The binder, a nanobody, covered a surface made mostly of loops on a Hedgehog/Intein (Hint) domain-containing protein from Roseobacteraceae. Several strand residues and a helical arginine completed the site, where charged and polar groups lay among nonpolar side chains.

Target sequence: MYCFAAGTMIATDNGEVAVETLRTGDSVRTSDGAVTAVKWIGRQTMVPMFAGTRCQPVRIRAGALGHGLPHSDLTVTADHGMVFYPSSGETVEEATQDGLVINASALVNGGAIDWLPMAELPDRFTVYHIETAAHDVILANGAAAETFIDYAGRRQFDNYAEYIALYGDDRVVAENPLPRISAARLVPPAIRQRIEGHSGIRQAI

Starting nanobody: QLQLVESGGGLVQAGGSMRLSCAASRNVQFLEVGWHRQAPGKQRELVAKIFYSKIDYADSVKGRFTISRDNTKNTVYLQMNSLKVEDTAVYYCAATLIVLNETYWGQGTQVTVSS

Predicted structure:
């Protein structure tokens, strides 16, 4: 499940909007600066008493991804892919030149990126999923994050009936060819240094 | 593609004021936008930059220059007050899509401060 917590600010053609206010047909901005239309917003109410740690999101503190991003604390579901691009002065493999997807759970470092404690979760909370025409990269609190893909499953969302009313059947949204890291030990050293280092990193100009 | 067009440069007397504008072809809200300058025979240097709520100035211009952004006009401004002869340079607007580490430059506008 690739979801954002309520209050997450999504870049659009016309400023940032809270994810819970997005509607089918709204425009969102991709990480390369282009604009694409929202096809569907999936929503799911989580109840920690019943779901246990399976519902536990990851909290990414403001600035924790480097370069002042995210611009405010970002809360995402554990499997949500955050996207990283080469930074000036970093040595990167050719396969990651166009981006590298890293699951939020793989970024957990016990510091600025960590599991949101179960005791801090409300009795109920809603998470939101953004589908576009393709598997895109959008900006959530200014940080690059992936959109829906077809094998992440739409039926688990509370409003799946809305999707079927709109489209008649499930659409195919194939995963883009970006490499994906799902384990912390596989995170490239340059990325690990970026998310753990707070001093000495210059802004790209 | 992001296009940047600087305007507002020209000739001004020392002690005077001038405002530079950098019009962008798309929304600047999500970009780091900065002004750089290059005097004859010198290296290009950062003057001021703005990214979300963070603003930075070069020491040589603090208190005299102010950077600002109008997201509805896709425009970033540099208000230059108390101008000195040493502020004479070509001023360039630069915008960086931080997530991609992609920087776009304008063609520059000449500022000349006469004594």
């Amino acid at each position: 499940m690739y979801c954002f917590a309520a209050g997450t600010m999504i870049a659009t053609d016309n400023g940032e909007v809270a994810v819970e206010t997005l509607r089918t047909g709204d425009s969102v901005r991709t990480s390369d600066g282009a604009v694409t239309a929202v096809k569907w917003i999936g929503r799911q109410t989580m109840v920690p008493m019943f779901a246990g740690t399976r519902c536990q999101p990851v909290r990414i503190r403001a600035g924790a991804l480097g370069h002042g991003l995210p611009h405010s604390d970002l809360t995402v579901t554990a499997d949500h892919g955050m996207v990283f691009y080469p930074s000036s002065g970093e040595t990167v493999e050719e396969a990651t030149q166009d981006g590298l997807v890293i699951n939020a759970s793989a970024l957990v470092n016990g510091g600025a990126i960590d599991w949101l404690p179960m005791a801090e979760l409300p009795d109920r909370f809603t998470v939101y999923h953004i589908e576009t025409a393709a598997h895109d990269v959008i900006l959530a609190n200014g940080a690059a994050a992936e959109t829906f893909i077809d094998y992440a499953g739409r039926r688990q969302f509370d409003n799946y009936a809305e999707y079927i009313a709109l489209y008649g059947d499930d659409r195919v949204v194939a995963e883009n060819p970006l490499p994906r890291i799902s384990a912390a030990r596989l995170v490239p050293p340059a990325i690990r240094q970026r998310i753990e280092g707070h001093s000495g990193i210059r802004q790209a100009i | 593609q992001l296009q940047l067009v600087e305007s507002g440069g020209g000739l001004v007397q020392a002690g005077g004021s001038m405002r530079l504008s950098c019009a962008a072809s798309r929304n600047v809200q999500f970009l780091e936008v900065g002004w750089h300058r290059q005097a004859p025979g010198k290296q290009r240097e950062l003057v001021a930059k703005i990214f979300y709520s963070k603003i930075d100035y070069a020491d040589s211009v603090k208190g005299r220059f102010t950077i600002s952004r109008d997201n509805t006009k896709n425009t970033v401004y540099l208000q230059m007050n108390s101008l000195k002869v040493e502020d004479t340079a070509v001023y360039y607007c630069a915008a960086t899509l931080i997530v991609l580490n992609e920087t776009y430059w304008g063609q520059g506008t000449q500022v000349t401060v006469s004594s």

All structures and verdicts on binding were computed predictions, with no experiment behind them. Residues are numbered sequentially along each chain, without an antibody numbering scheme, and CDR1 to CDR3 are the nanobody's binding loops. Each variant was made from the best design so far, the incumbent, and compared with it.

## Variant 1: position 29

Lysine in place of Gln29 made the nanobody less likely to bind, by the model. This CDR1 glutamine had only grazed the target's Gly15 and Glu16. Although a positive charge might have seemed suited to a nearby glutamate, the variant had no reliable pose, and the starting design stayed.

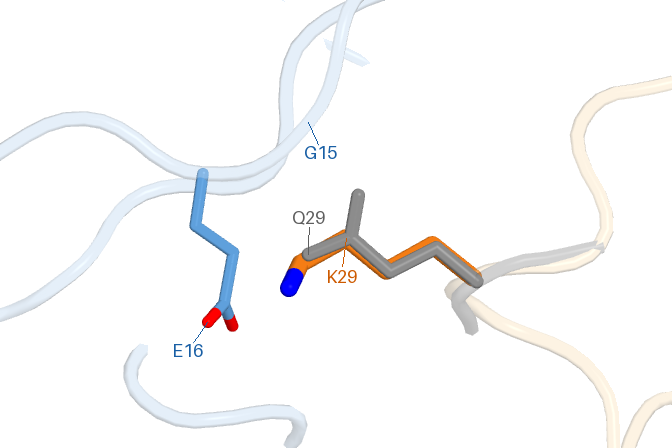
Lysine (orange) in place of Gln29 (gray), with the target's Gly15 and Glu16 in blue. Each close-up shows one of several predicted models, with close polar atoms joined by dashes; the description keeps to bonds found in a majority of the models.

## Variant 2: position 32

With asparagine in place of the binder's Glu32, the model judged binding less likely. The glutamate, in CDR1, had made no consistent contact with the target, so contacts did not explain why the variant could not be placed with confidence.

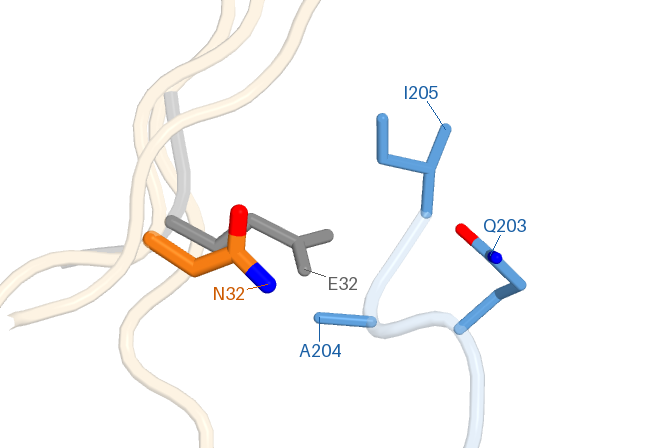
Asparagine in place of Glu32, with the target's Gln203, Ala204 and Ile205.

## Variant 3: position 51

Threonine in place of Phe51 lowered the predicted chance of binding. The CDR2 phenylalanine had rested against the target's Leu69, and the variant found no dependable pose. A small, polar threonine probably could not cover that leucine as the ring had.

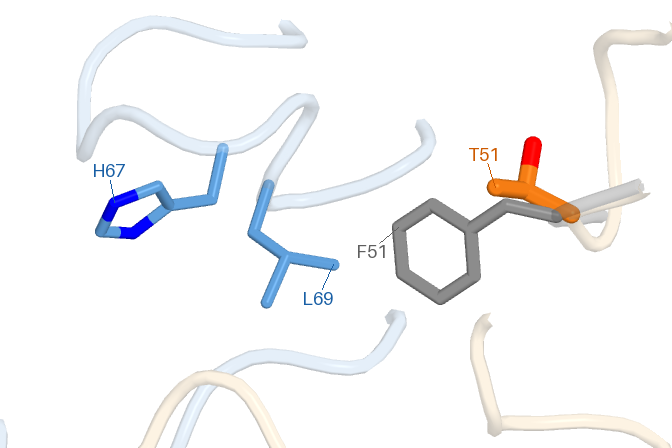
Threonine in place of Phe51, overlaid on the earlier design's pose, with the target's His67 and Leu69.

## Variant 4: position 100

Lysine in place of Leu100 gave a design more likely to bind, by the model, and it became the incumbent. Both side chains reached from CDR3 to the target's Asp32 and Tyr85, while the binder's Val99 lost its contact with Tyr85. Lysine's charge may have complemented the aspartate, though no salt bridge was seen.

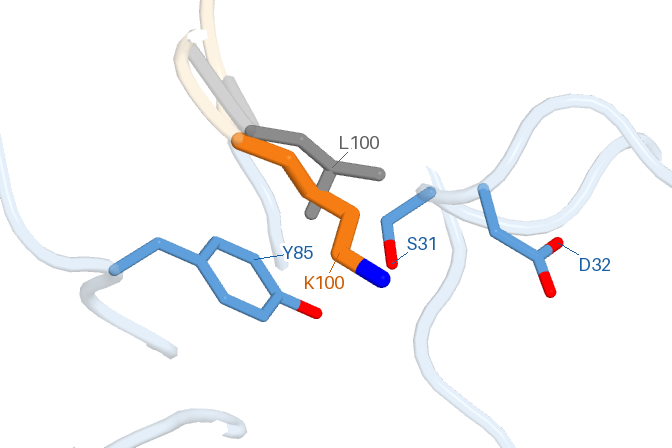
Lysine in place of Leu100, with the target's Ser31, Asp32 and Tyr85.

## Variant 5: position 101

The model rated phenylalanine in place of Asn101 as more likely to bind, and the mutation was carried forward. The CDR3 asparagine had brushed the target's Pro86, Ser87 and Ser88, whereas the ring lay against His67, Pro86, Ser87 and Arg194. That broader packing presumably outweighed the contact lost between the binder's Ile98 and the target's His67.

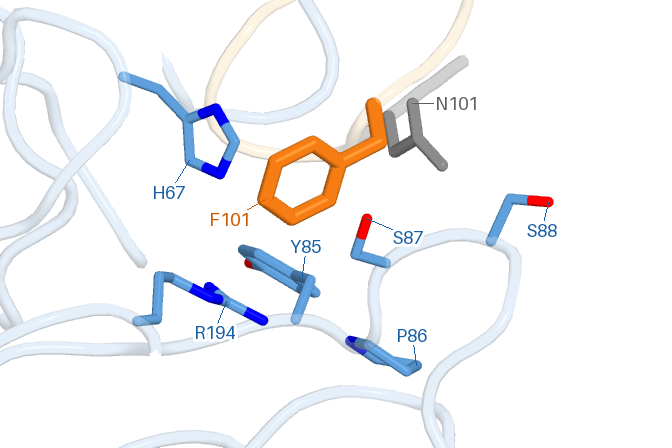
Phenylalanine in place of Asn101, with the target's His67, Tyr85, Pro86, Ser87, Ser88 and Arg194.

## Variant 6: position 30

Leucine in place of Phe30 left the nanobody far less likely to bind in the prediction. The CDR1 ring had nestled among the target's Ala11, Gly15, Glu16 and Arg29, and no trustworthy pose emerged with leucine. Being hydrophobic was apparently not enough here.

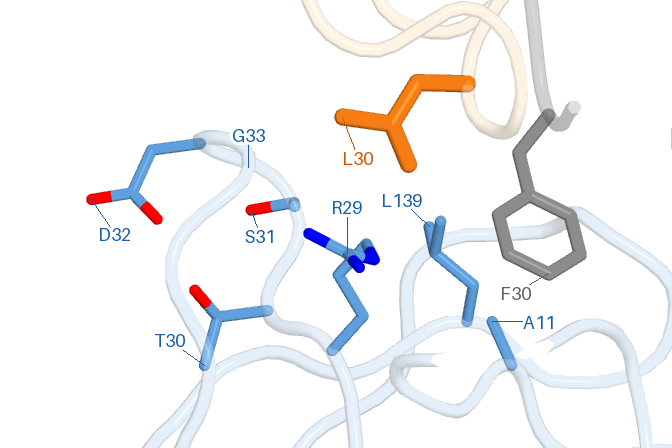
Leucine in place of Phe30, with target residues including Ala11, Arg29 and Leu139.

## Variant 7: positions 52, 99 and 101

Asparagine in place of Tyr52, aspartate in place of Val99 and proline in place of Phe101 together made binding far less likely, by the model. In CDR2, Tyr52 had met the target's Glu16, His71 and Gly142. In CDR3, Val99 had touched the target's Leu139 and Ala144, and Phe101 the patch around Pro86. The variant's position was uncertain. A charge beside nonpolar residues and the loss of two rings were all plausible costs, but this variant could not separate them.

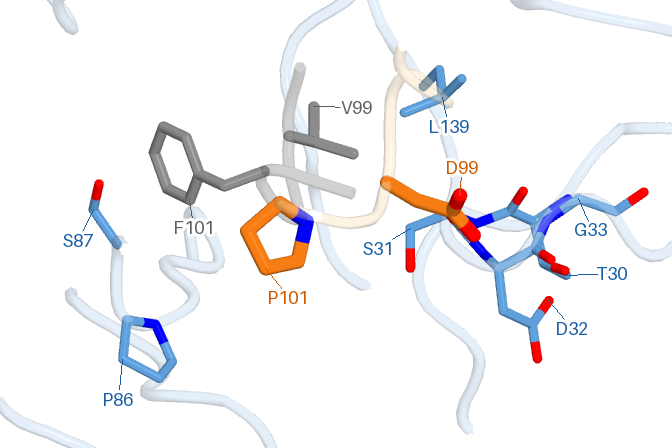
Aspartate in place of Val99 and proline in place of Phe101, overlaid on the earlier design's pose, with target residues including Asp32, Pro86, Ser87 and Leu139.

## Variant 8: position 52

With serine in place of Tyr52, the computed likelihood of binding fell sharply. The tyrosine had spanned the target's Glu16, His71 and Gly142, and the variant lacked a convincing pose. Serine kept a hydroxyl but was probably too short to fill the same space.

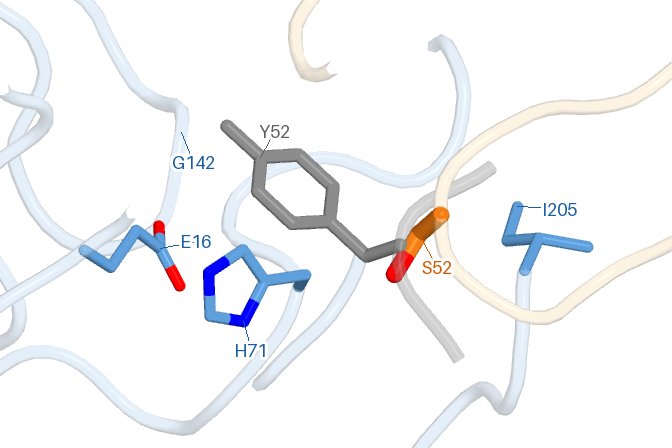
Serine in place of Tyr52, with the target's Glu16, His71, Gly142 and Ile205.

## Variant 9: position 101

A variant with leucine in place of Phe101 was less likely to bind, by the model. Leucine kept contact with the target's Ser87 but gave up His67, Pro86 and Arg194, suggesting that the ring's breadth mattered. A new contact between the binder's Val99 and the target's Ser31 did not compensate.

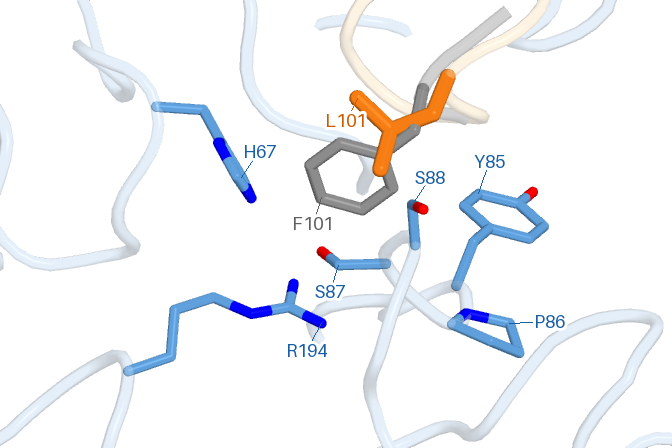
Leucine in place of Phe101, with the target's His67, Tyr85, Pro86, Ser87, Ser88 and Arg194.

## Variant 10: position 30

Tryptophan in place of Phe30 was predicted to make binding much less likely. Phenylalanine had fitted against the target's Ala11, Gly15, Glu16 and Arg29, but this variant could not be positioned reliably. The double ring may have been too bulky for the site.

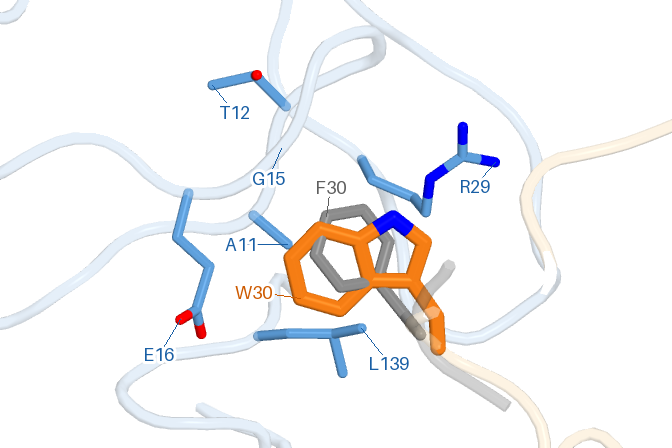
Tryptophan in place of Phe30, with the target's Ala11, Thr12, Gly15, Glu16, Arg29 and Leu139.

## Variant 11: position 30

Serine in place of Phe30 made binding less likely, according to the model. The ring's packing gave way to faint contact with the target's Arg29 and Leu139, and the binder's Phe101 lost the target's Arg194. However, the binder's Gln29 settled against the target's Gly15 and Glu16, hydrogen bonding to the latter's backbone. This adjustment may explain why serine cost less than leucine or tryptophan.

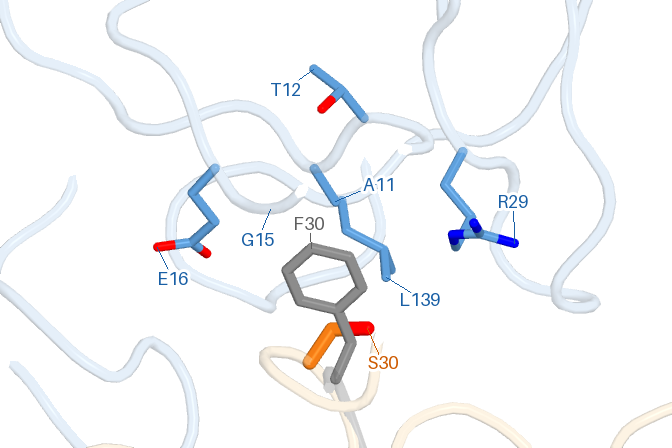
Serine in place of Phe30, with the target's Ala11, Thr12, Gly15, Glu16, Arg29 and Leu139.

## Variant 12: position 52

The model found the nanobody far less likely to bind with glutamine in place of Tyr52. No secure pose replaced the one in which tyrosine had lain on the target's Glu16, His71 and Gly142. Since a longer polar side chain also fared badly, the site seemed to need more than reach, perhaps tyrosine's flat ring.

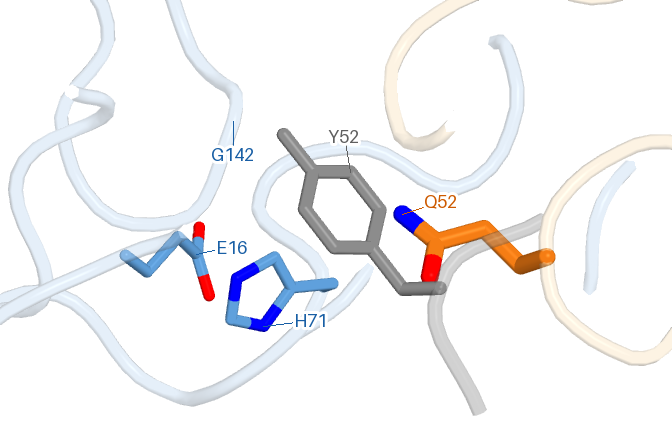
Glutamine in place of Tyr52, with the target's Glu16, His71 and Gly142.

## Variant 13: position 98

Valine in place of Ile98 raised the modelled likelihood of binding, and it joined Lys100 and Phe101 in the incumbent. Both versions of this CDR3 residue leaned on the target's Leu69. Valine kept the nonpolar pairing with one carbon fewer, but the contacts did not explain its advantage.

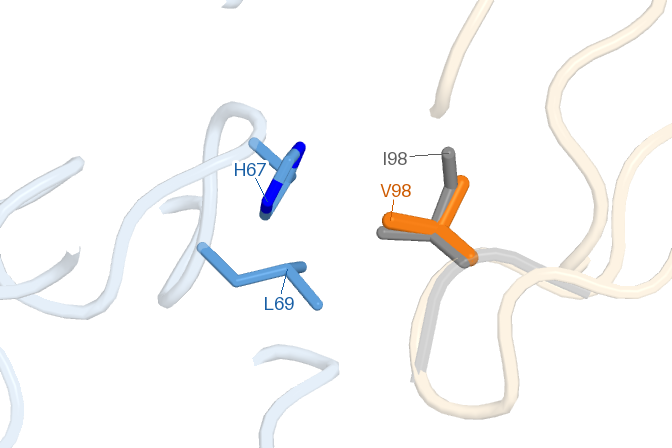
Valine in place of Ile98, with the target's His67 and Leu69.

## Variant 14: positions 52, 54 and 100

Combining phenylalanine in place of Tyr52, arginine in place of Lys54 and proline in place of Lys100 produced a design far less likely to bind, by the model. Tyr52 had covered the target's Glu16, His71 and Gly142, Lys100 had touched the target's Tyr85, and Lys54 in CDR2 had no steady partner. No credible pose remained. Losing the tyrosine hydroxyl or constraining CDR3 with proline could have mattered, but none of these mutations was tested alone.

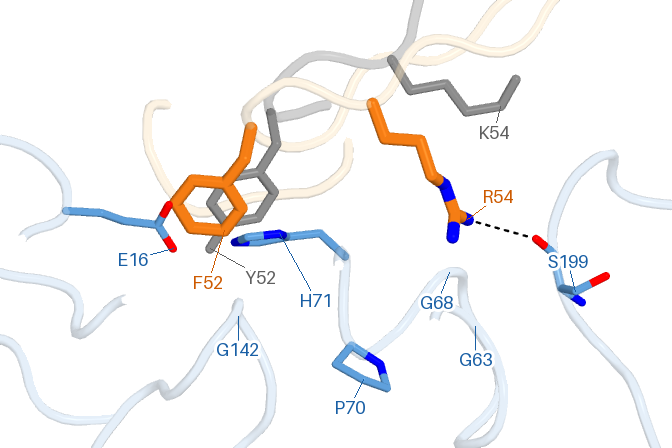
Phenylalanine in place of Tyr52 and arginine in place of Lys54, with target residues including Glu16, Pro70, His71 and Gly142.

## Variant 15: position 100

Putting leucine back in place of Lys100 made predicted binding less likely, so lysine stayed. In the incumbent, lysine touched only the target's Tyr85, while leucine met Asp32 as well. The result agreed with the earlier comparison of this pair, perhaps because an acidic neighbor suited a positive side chain better than a nonpolar one.

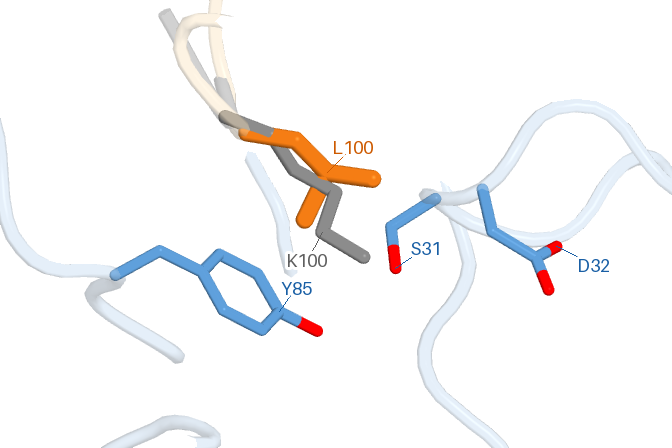
Leucine in place of Lys100, with the target's Ser31, Asp32 and Tyr85.

## Variant 16: positions 30, 97 and 100

With tyrosine in place of Phe30, asparagine in place of Leu97 and leucine in place of Lys100, the nanobody was more likely to bind, by the model, and all three mutations were kept. Tyr30 retained the target's Ala11, Gly15 and Arg29, traded Glu16 for Thr12 and Leu139, and hydrogen bonded to the backbone of Thr12 and Gly15. In CDR3, Asn97 bonded to the backbone of the target's Ser31, a residue Leu97 had only skimmed. Leu100 added the target's Asp32 to the Tyr85 contact.

Elsewhere, the binder's Gln29 gained a hydrogen bond to the backbone of the target's Asp13, and Val99 exchanged the target's Leu139 for Tyr85. Because Leu100 alone had been unfavorable, the new hydrogen bonds were a plausible source of the gain, though neither Tyr30 nor Asn97 could be credited separately.

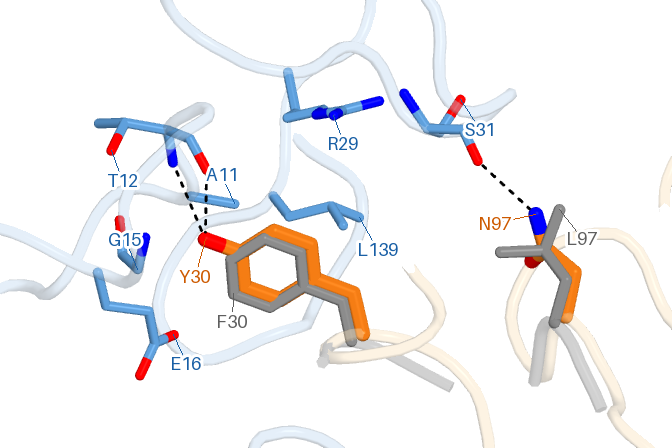
Tyrosine in place of Phe30 and asparagine in place of Leu97, with target residues including Thr12, Gly15, Arg29 and Ser31.

## What the predictions favored

Variant 16 was the best design overall and, by the model, far more likely to bind than the start. It differed from the start by Tyr30, Asn97, Val98 and Phe101, and its interface was predicted with confidence.

Final nanobody: QLQLVESGGGLVQAGGSMRLSCAASRNVQYLEVGWHRQAPGKQRELVAKIFYSKIDYADSVKGRFTISRDNTKNTVYLQMNSLKVEDTAVYYCAATNVVLFETYWGQGTQVTVSS

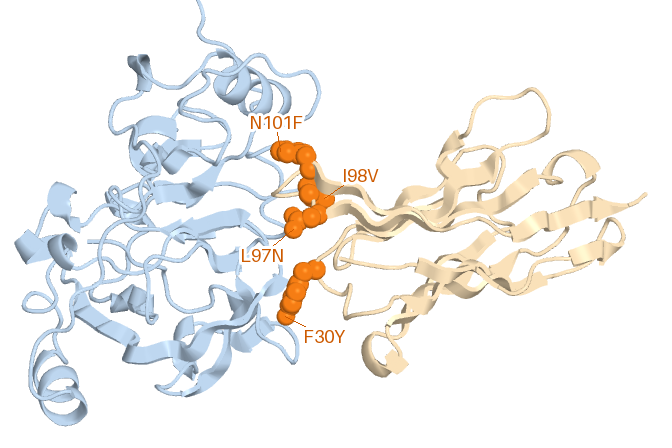
The whole final complex, with the target pale blue, the binder pale orange and the side chains that differ from the start as orange spheres.

The predictions favored aromatic side chains on all three binder loops. Position 30 did best with a single ring, phenylalanine or, in the best design, a tyrosine bonded to the target's backbone. Phe51 suited the target's Leu69, Tyr52 the patch around His71, and Phe101 the surface formed by His67, Pro86 and Arg194.

In the rest of CDR3, the favored design placed a hydrogen-bonding asparagine at 97 and compact nonpolar valines at 98 and 99. At 100, beside the target's Asp32 and Tyr85, lysine beat leucine in direct comparisons, although it was never tried with Tyr30 and Asn97.

The predictions argued most strongly against leucine or tryptophan at binder position 30 and serine or glutamine at 52. They also disfavored lysine at 29, serine at 30, asparagine at 32, threonine at 51 and leucine at 101. Aspartate at 99 and proline at 100 or 101 appeared only in unfavorable combinations, so the case for avoiding them was less certain.